Target, the damage-inducible protein DinB from Thalassospira (possibly a single domain of it): MNFNDYGRCMATFNSWQNSVLFDLCAQIGDLERRHDRGMFFGSIHNTLNHILYVDLRILTILRTGEAGPFEPTTIVADDFETLKAMRVEIDTEITEFVESTDHSWQDEIRELPFPDGVTRKLPRQLFLVQLFNHQTHHRSQITSELHKMGLDYGNTDVPYTPDLPLY

Starting design, an 81-residue minibinder: SEEERREEVKRILEKLADKIEKDDPEAAEKLREVIEEYPDKIPEKFGKVFSEDFKFFIKNLFLDPRLAIRYVRVMVELVRK

Folding the sequences together gives this model.
Amino acid sequence: MNFNDYGRCMATFNSWQNSVLFDLCAQIGDLERRHDRGMFFGSIHNTLNHILYVDLRILTILRTGEAGPFEPTTIVADDFETLKAMRVEIDTEITEFVESTDHSWQDEIRELPFPDGVTRKLPRQLFLVQLFNHQTHHRSQITSELHKMGLDYGNTDVPYTPDLPLY
Amino acid sequence: SEEERREEVKRILEKLADKIEKDDPEAAEKLREVIEEYPDKIPEKFGKVFSEDFKFFIKNLFLDPRLAIRYVRVMVELVRK
């Protein structure tokens, strides 16, 4: 499996997982989404916003080679209808990005200052890997809360992805 | 004040329309129309976004016209509902 196939598979998986997650988050209502559960970002609402904010930053890095200012608690969309609409649009942008077959971008070295004060020289493809890794990490924080609430968030394993774009 | 905040949001959104105009003149025009036709709906639906976190969020949009255009399209659609 080459990196383009990896990207297509992970983008499809990611959209599937976000669709399931947002349907359950819609079901629990705004009060439950905003309730401080002691999560790293406090609430489900804040965690959903964090994922989206980091996606925007990583897509900007992938498209332009630059990173905007970073504040991890940034609220991109306070209204849930807006947050869901933006999630769908950004999942579409991720899919459009990975549909590129130009391998030359994957090996390009990016030198970027990181929030810890260290400048790192990293291959561009690592930022796509991090986009998917970061989404999975924070989705697991939310599904842990949904489990405590007695909700079934279904299968989260990549091979179970509907319509997985494979051979 | 709320009036001062409304005018600040309007000016920022006008700059956003200018930023995306070359890449999507239709989206820019629709944003300008929404700013004029629905001046209270943007603060109502997006008020928190345009308050404390606004400078961090908007700077990311000004870096990447593709993402700015997607955000503008969502904003226009939801304000007109």
């Amino acid at each position: 499996m080459n990196f383009n196939d990896y990207g297509r598979c992970m983008a499809t998986f990611n959209s599937w997982q976000n669709s399931v997650l947002f349907d359950l988050c819609a079901q629990i209502g705004d009060l439950e989404r905003r309730h401080d559960r002691g999560m790293f970002f406090g609430s489900i609402h804040n965690t959903l916003n964090h994922i989206l904010y980091v996606d925007l930053r990583i897509l900007t890095i992938l498209r332009t080679g630059e990173a905007g200012p970073f504040e991890p608690t940034t609220i991109v969309a306070d209204d849930f209808e807006t947050l869901k609409a933006m999630r769908v649009e950004i999942d579409t942008e991720i899919t459009e990005f990975v549909e590129s077959t130009d391998h030359s971008w994957q090996d390009e070295i990016r030198e970027l200052p990181f929030p810890d004060g260290v400048t790192r020289k990293l291959p561009r493809q690592l930022f796509l890997v991090q986009l998917f890794n970061h989404q999975t990490h924070h989705r697991s924080q939310i599904t842990s809360e949904l489990h405590k609430m007695g909700l079934d968030y279904g299968n989260t394993d990549v091979p179970y992805t509907p319509d997985l774009p494979l051979y | 004040s709320e009036e001062e905040r409304r005018e600040e949001v309007k000016r920022i959104l006008e700059k956003l329309a200018d930023k995306i105009e070359k890449d999507d003149p239709e989206a820019a025009e629709k944003l300008r129309e929404v700013i004029e036709e629905y001046p209270d709906k943007i603060p109502e639906k997006f008020g928190k976004v345009f308050s404390e976190d606004f400078k961090f969020f908007i700077k990311n949009l000004f870096l990447d016209p593709r993402l700015a255009i997607r955000y503008v399209r969502v904003m226009v659609e939801l304000v007109r509902k």

The site on DinB combined helical surfaces with the loop running from about E66 to D79. It offered nonpolar side chains such as L56, V76 and M86, the threonines T60 and T82, and an acidic stretch formed by E89, E93 and E96. All structures and effects described here were predicted by computer, and real binding may differ.

At the start, F46 in the binder's third helix lay against target T82, while F56 and F57 in the fourth helix met the target loop. The fifth helix set L67, Y71, V74 and L78 against the target's helices and directed R66 and R70 toward the acidic stretch. Each variant was built on the current lead, the best design up to that point, and compared with it.

## Variant 1: F46Y + L78I

F46Y + L78I ranked far higher than the starting design. Tyrosine kept the ring contact that F46 had made with target T82 and added a hydrogen bond to it. I78 rested on target E81 and T82, as leucine had, and binder V74 now reached T82 too.

Threonine has both a methyl and a hydroxyl group, so a partner that can pack and hydrogen bond plausibly suits it. Neither mutation was tried alone, however, so the credit cannot be divided. Both were carried forward in the current lead.

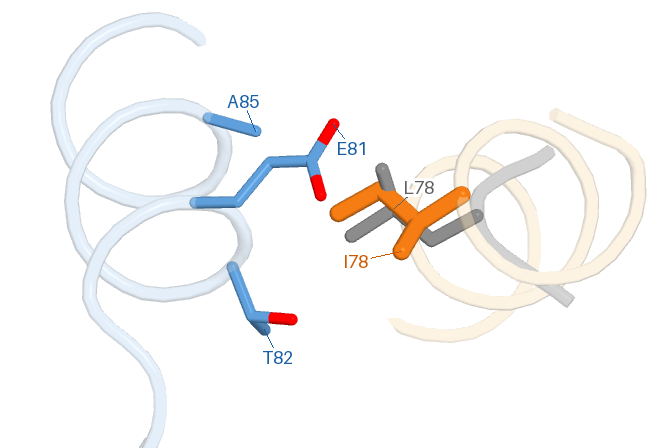
L78I beside target E81, T82 and A85, with the old side chain in gray, the new one in orange and target residues in blue. In every panel, a dashed line is a polar contact in that particular model; the description keeps to bonds found in a majority of the models.

## Variant 2: L67Y + R70F

L67Y + R70F was predicted to be severely damaging. In the current lead, L67 nestled against target L56, L59 and E93, and R70 formed salt bridges with target E89, E93 and E96. The variant could not be placed reliably on the target, so its contacts are unknown. Bulky rings may have crowded this face of the helix, and phenylalanine offered no charge to the glutamates, but either mutation could have been responsible.

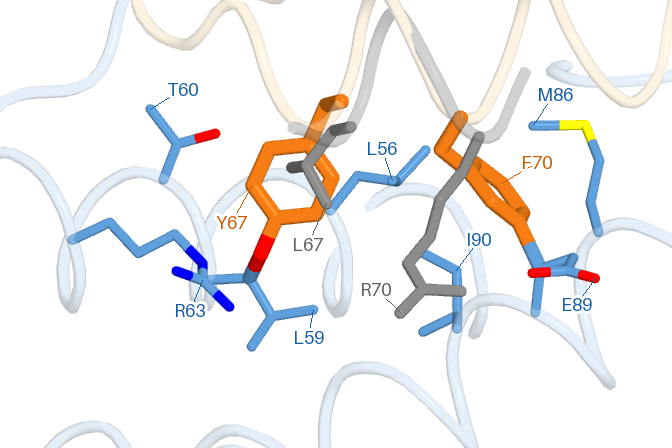
L67Y + R70F among target residues including L56, L59, M86 and E89.

## Variant 3: V49I + F56L + L67A

V49I + F56L + L67A ranked far lower than the current lead. Beforehand, V49 had touched target V76, A77 and D78, F56 had covered target P69 and E71, and L67 had reached target L56 and L59. No dependable binding arrangement emerged afterward. All the replacements were nonpolar, yet each changed size or shape. Alanine at 67, for example, may have left a gap, although its effect cannot be separated from the others.

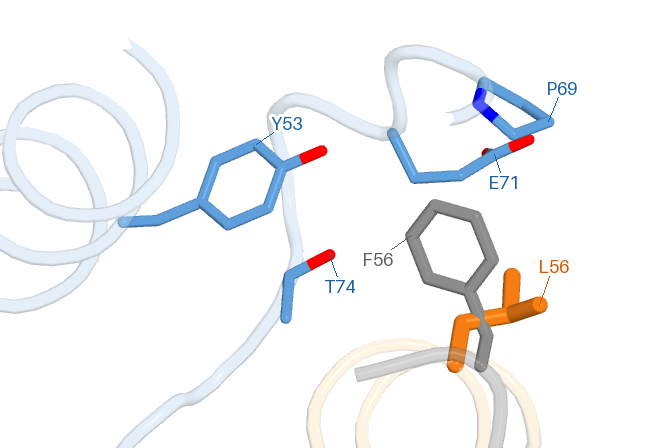
F56L near target Y53, P69, E71 and T74, with the variant superimposed on the earlier design's pose.

## Variant 4: V49F + F56N

With V49F + F56N, the design was expected to be a weaker binder. The larger F49 touched only target D78, giving up valine's contacts with target V76 and A77. N56 lost target P69 and merely grazed target E71. Binder F57 picked up packing against target Y53 and T74, but binder D53 came close to the similarly charged target E71. Poorer packing along the loop and some repulsion could together account for the decline.

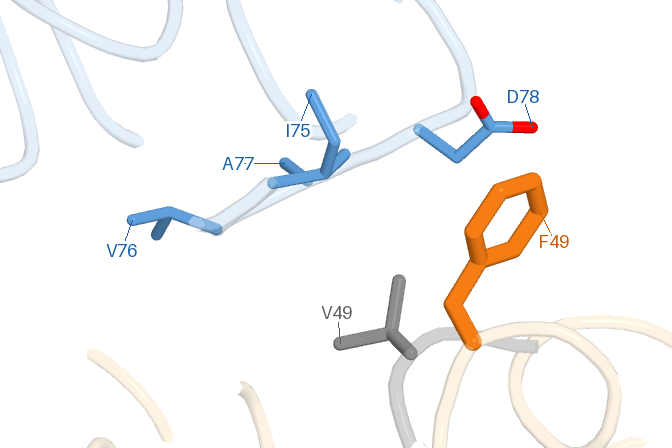
V49F alongside target I75, V76, A77 and D78.

## Variant 5: L67I

L67I was predicted to be advantageous. Isoleucine held on to target L56 and L59 while dropping leucine's contact with target E93. Nearby, binder D64 replaced binder L63 against target T60 and formed a hydrogen bond with it.

Isoleucine is the same size as leucine but branches closer to the backbone. That difference may have let the neighboring residues settle more favorably while preserving the nonpolar contact. L67I joined the current lead.

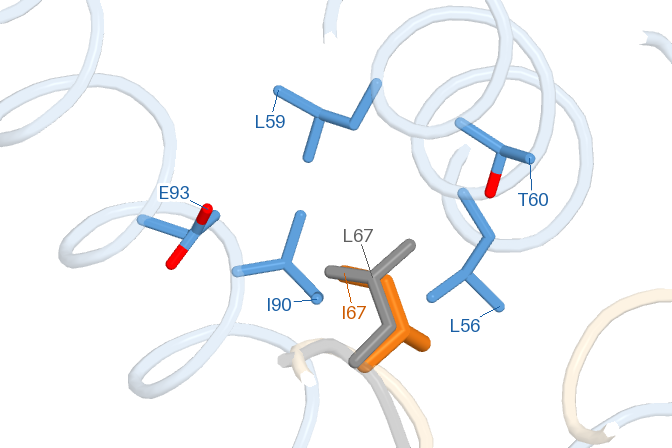
L67I with target L56, L59, T60, I90 and E93.

## Variant 6: F56G + V74R + K81L

F56G + V74R + K81L was expected to give a much weaker binder. In the current lead, F56 lay along target P69, F70 and E71, V74 sat among target T82, A85, M86 and E89, and binder K81 paired with target E81. The modelled complex was too uncertain to show what replaced these contacts. Forcing a long, charged arginine into valine's space is one plausible cause, but a ring and a salt-bridging lysine disappeared at the same time.

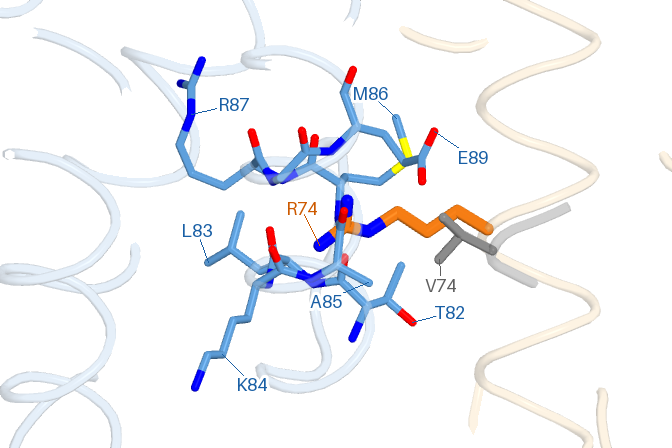
V74R near target T82, A85, M86 and E89, with the variant overlaid on the earlier design's pose.

## Variant 7: V49D

On its own, V49D ranked far lower. Valine had leaned on target V76, whereas aspartate found no consistent partner. Binder N60 and D64 also lost their hydrogen bonds to target T60, and new packing by binder L63 and I67 did not compensate. The mutation put a negative charge near a loop bearing target D78 and D79, so repulsion may have compounded the loss of a hydrophobic contact.

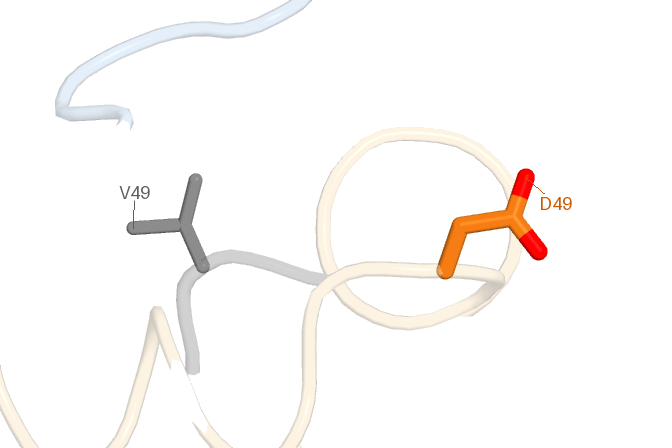
V49D with the old binder overlaid on the new pose and no target residue near enough to be drawn.

## Variant 8: V74L

The single mutation V74L was predicted to be highly damaging. Leucine retained target A85 and M86 but no longer met target T82 or E89. Binder Y46 lost both its packing and its hydrogen bond with target T82, which instead made a backbone hydrogen bond with binder K45. Binder N60 switched from target T60 to the backbone of target G68.

Position 74 therefore seemed to have little spare room. One extra carbon was apparently enough to disturb contacts on other helices of the binder.

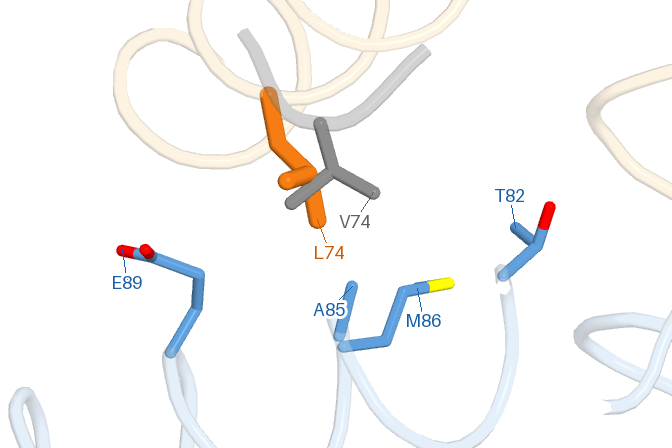
V74L facing target T82, A85, M86 and E89.

## Variant 9: R70K + V74I

R70K + V74I ranked lower than the current lead. Lysine maintained the salt bridges to target E89 and E93 but lost the one to target E96, along with the packing against E89. I74 touched the same target residues as valine had. The cost could reflect lysine's shorter reach or isoleucine's added bulk, and this pair alone could not distinguish them.

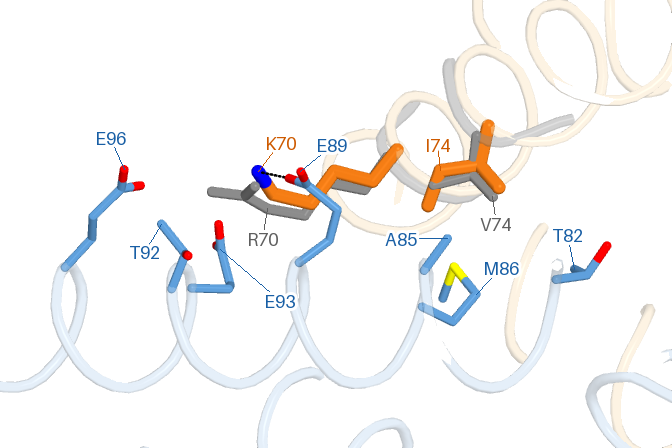
R70K + V74I with target residues including T82, M86, E89, E93 and E96.

## Variant 10: F56G + K59D + N60L

F56G + K59D + N60L was expected to produce a stronger binder. G56 and D59 kept only glancing contact around target P69. L60 exchanged asparagine's hydrogen bond to target T60 for packing against target L56, R57 and T60. In addition, binder D64 gained a salt bridge with target R63, and binder L63 reached target E66.

Hydrophobic contact with the target helix may have outweighed what was lost on the loop, though N60L was never tested alone. In this combination, at least, the ring at 56 was dispensable. All three mutations entered the current lead.

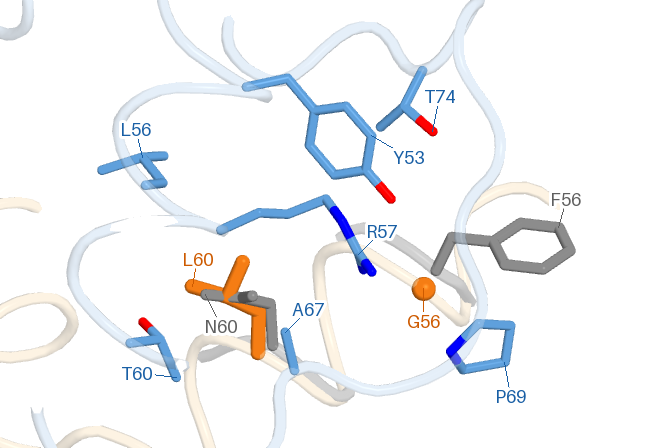
F56G + N60L near target residues including L56, R57, T60 and P69.

## Variant 11: K45Y

K45Y was predicted to be damaging. Lysine had formed a salt bridge with target D79, while tyrosine only brushed target D79, E81 and T82. Binder Y46 also stopped packing against target T82, and target V76 lost its contact with binder V49 and its backbone hydrogen bond with binder Y71. A flexible positive side chain seemed to suit this acidic edge better than a neutral ring.

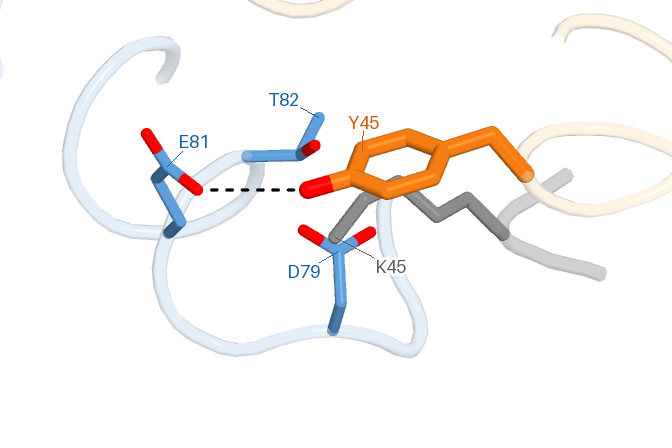
K45Y next to target D79, E81 and T82.

## Variant 12: F54N

F54N ranked higher and was carried into the current lead. Phenylalanine, in a binder loop, had rested against target T74 and I75. Asparagine instead hydrogen bonded to the backbone of target I75, while binder V74 lost touch with target T82. Loops often leave backbone groups available for pairing, which may explain why a small amide did better here than a large hydrophobic side chain.

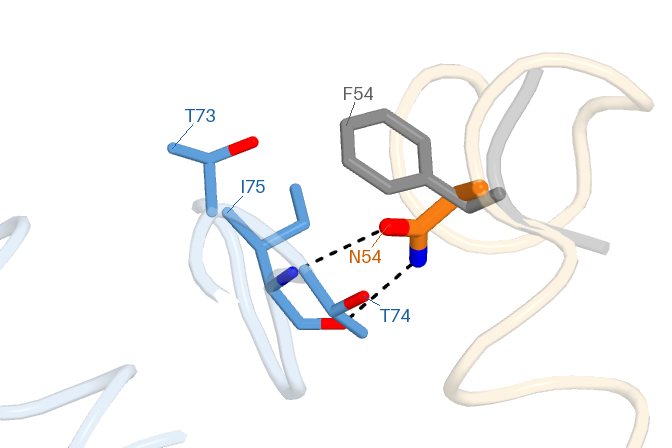
F54N beside target T73, T74 and I75.

## Variant 13: K48N

K48N was predicted to be tolerated, with essentially no change in rank. Lysine's packing and salt bridge with target D78 gave way to a hydrogen bond with the same residue. A neutral polar partner thus appeared sufficient here. With nothing gained, the current lead kept K48.

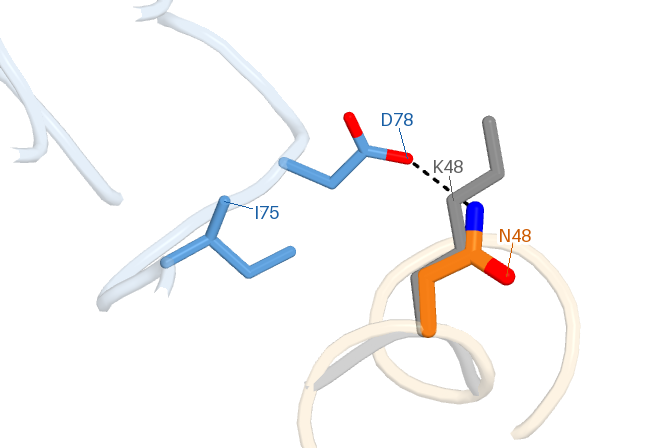
K48N with target I75 and D78.

## Variant 14: D64E + R70M + Y71T

D64E + R70M + Y71T ranked about level with the current lead and was not adopted. E64 preserved the salt bridge to target R63 but not the hydrogen bond to target T60. M70 traded arginine's salt bridges for packing against target E89 and I90. T71 scarcely reached target M86, whereas tyrosine had contacted target V76, T82 and M86 and hydrogen bonded to the V76 backbone. Binder R66 also lost its bridge to target E96.

The contacts do not readily explain why these losses cost so little, although methionine's packing may have offset some.

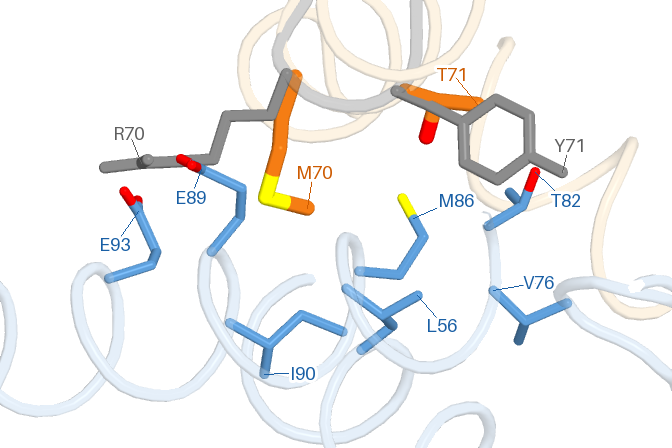
R70M + Y71T among target residues including V76, M86, E89 and I90.

## Variant 15: R66K + R70K

The pair R66K + R70K was predicted to be tolerated but brought no advantage, so the arginines stayed. Both lysines formed salt bridges with target E93, and K70 also paired with target E89. Neither reached target E96, but the close approach between the positive charges of binder R66 and target R63 was gone. This result hints that V74I was the costly mutation in variant 9, although the surrounding sequence differed.

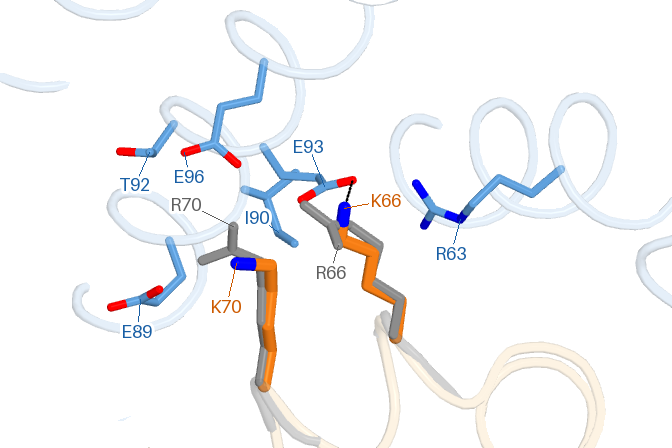
R66K + R70K opposite target residues including R63, E89, E93 and E96.

## Variant 16: L63E

L63E ranked about the same as the current lead. Leucine had lain against target T60, E66 and A67. Glutamate kept the first two, lost the alanine, and gained packing and a hydrogen bond with target T64. The polar gain may have balanced the nonpolar loss, and the current lead retained L63.

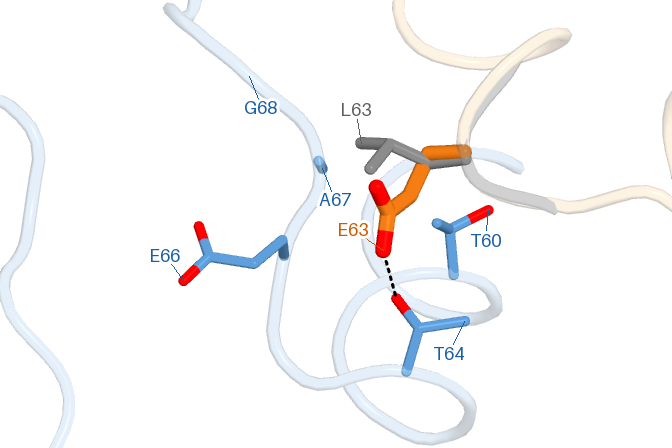
L63E with target T60, T64, E66, A67 and G68.

## The final design

The best design was variant 12, which carried F46Y + F54N + F56G + K59D + N60L + L67I + L78I. It ranked far higher than the start, and its interface was predicted with confidence.

Final sequence: SEEERREEVKRILEKLADKIEKDDPEAAEKLREVIEEYPDKIPEKYGKVFSEDNKGFIDLLFLDPRIAIRYVRVMVEIVRK

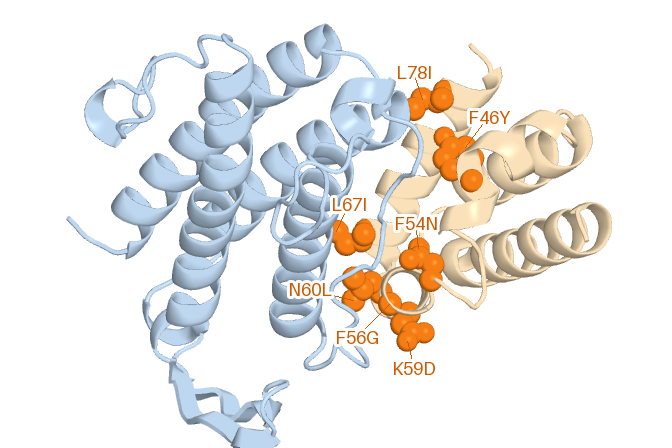
The whole final complex, with the target in pale blue, the binder in pale orange and side chains that differ from the start as orange spheres.

## What this target wants from a binder

The predictions favored a nonpolar center with closely fitted shapes. Binder F57, L60 and I67 gathered around target L56, V49 lay on the loop around target V76, and V74 met target A85 and M86. Isoleucine outperformed leucine at 67, and every variant that replaced valine at 49 or 74 ranked lower, although only V49D and V74L were tested alone.

Around that center, the favored designs made well-placed hydrogen bonds: asparagine at 54 to the target I75 backbone, and tyrosine at 46, introduced together with I78, to target T82. Complementary charges lined the edges, with binder K45 at target D79, binder D64 at target R63, and binder R66 and R70 at the acidic stretch. Positions 48 and 63 accepted alternatives singly, and 64, 66, 70 and 71 did so in combinations, so not every modelled salt bridge was essential.

The predictions argued against an acidic residue at binder position 49, extra bulk at 74, tyrosine in place of the positive charge at 45, and aromatic rings placed at 67 and 70 together.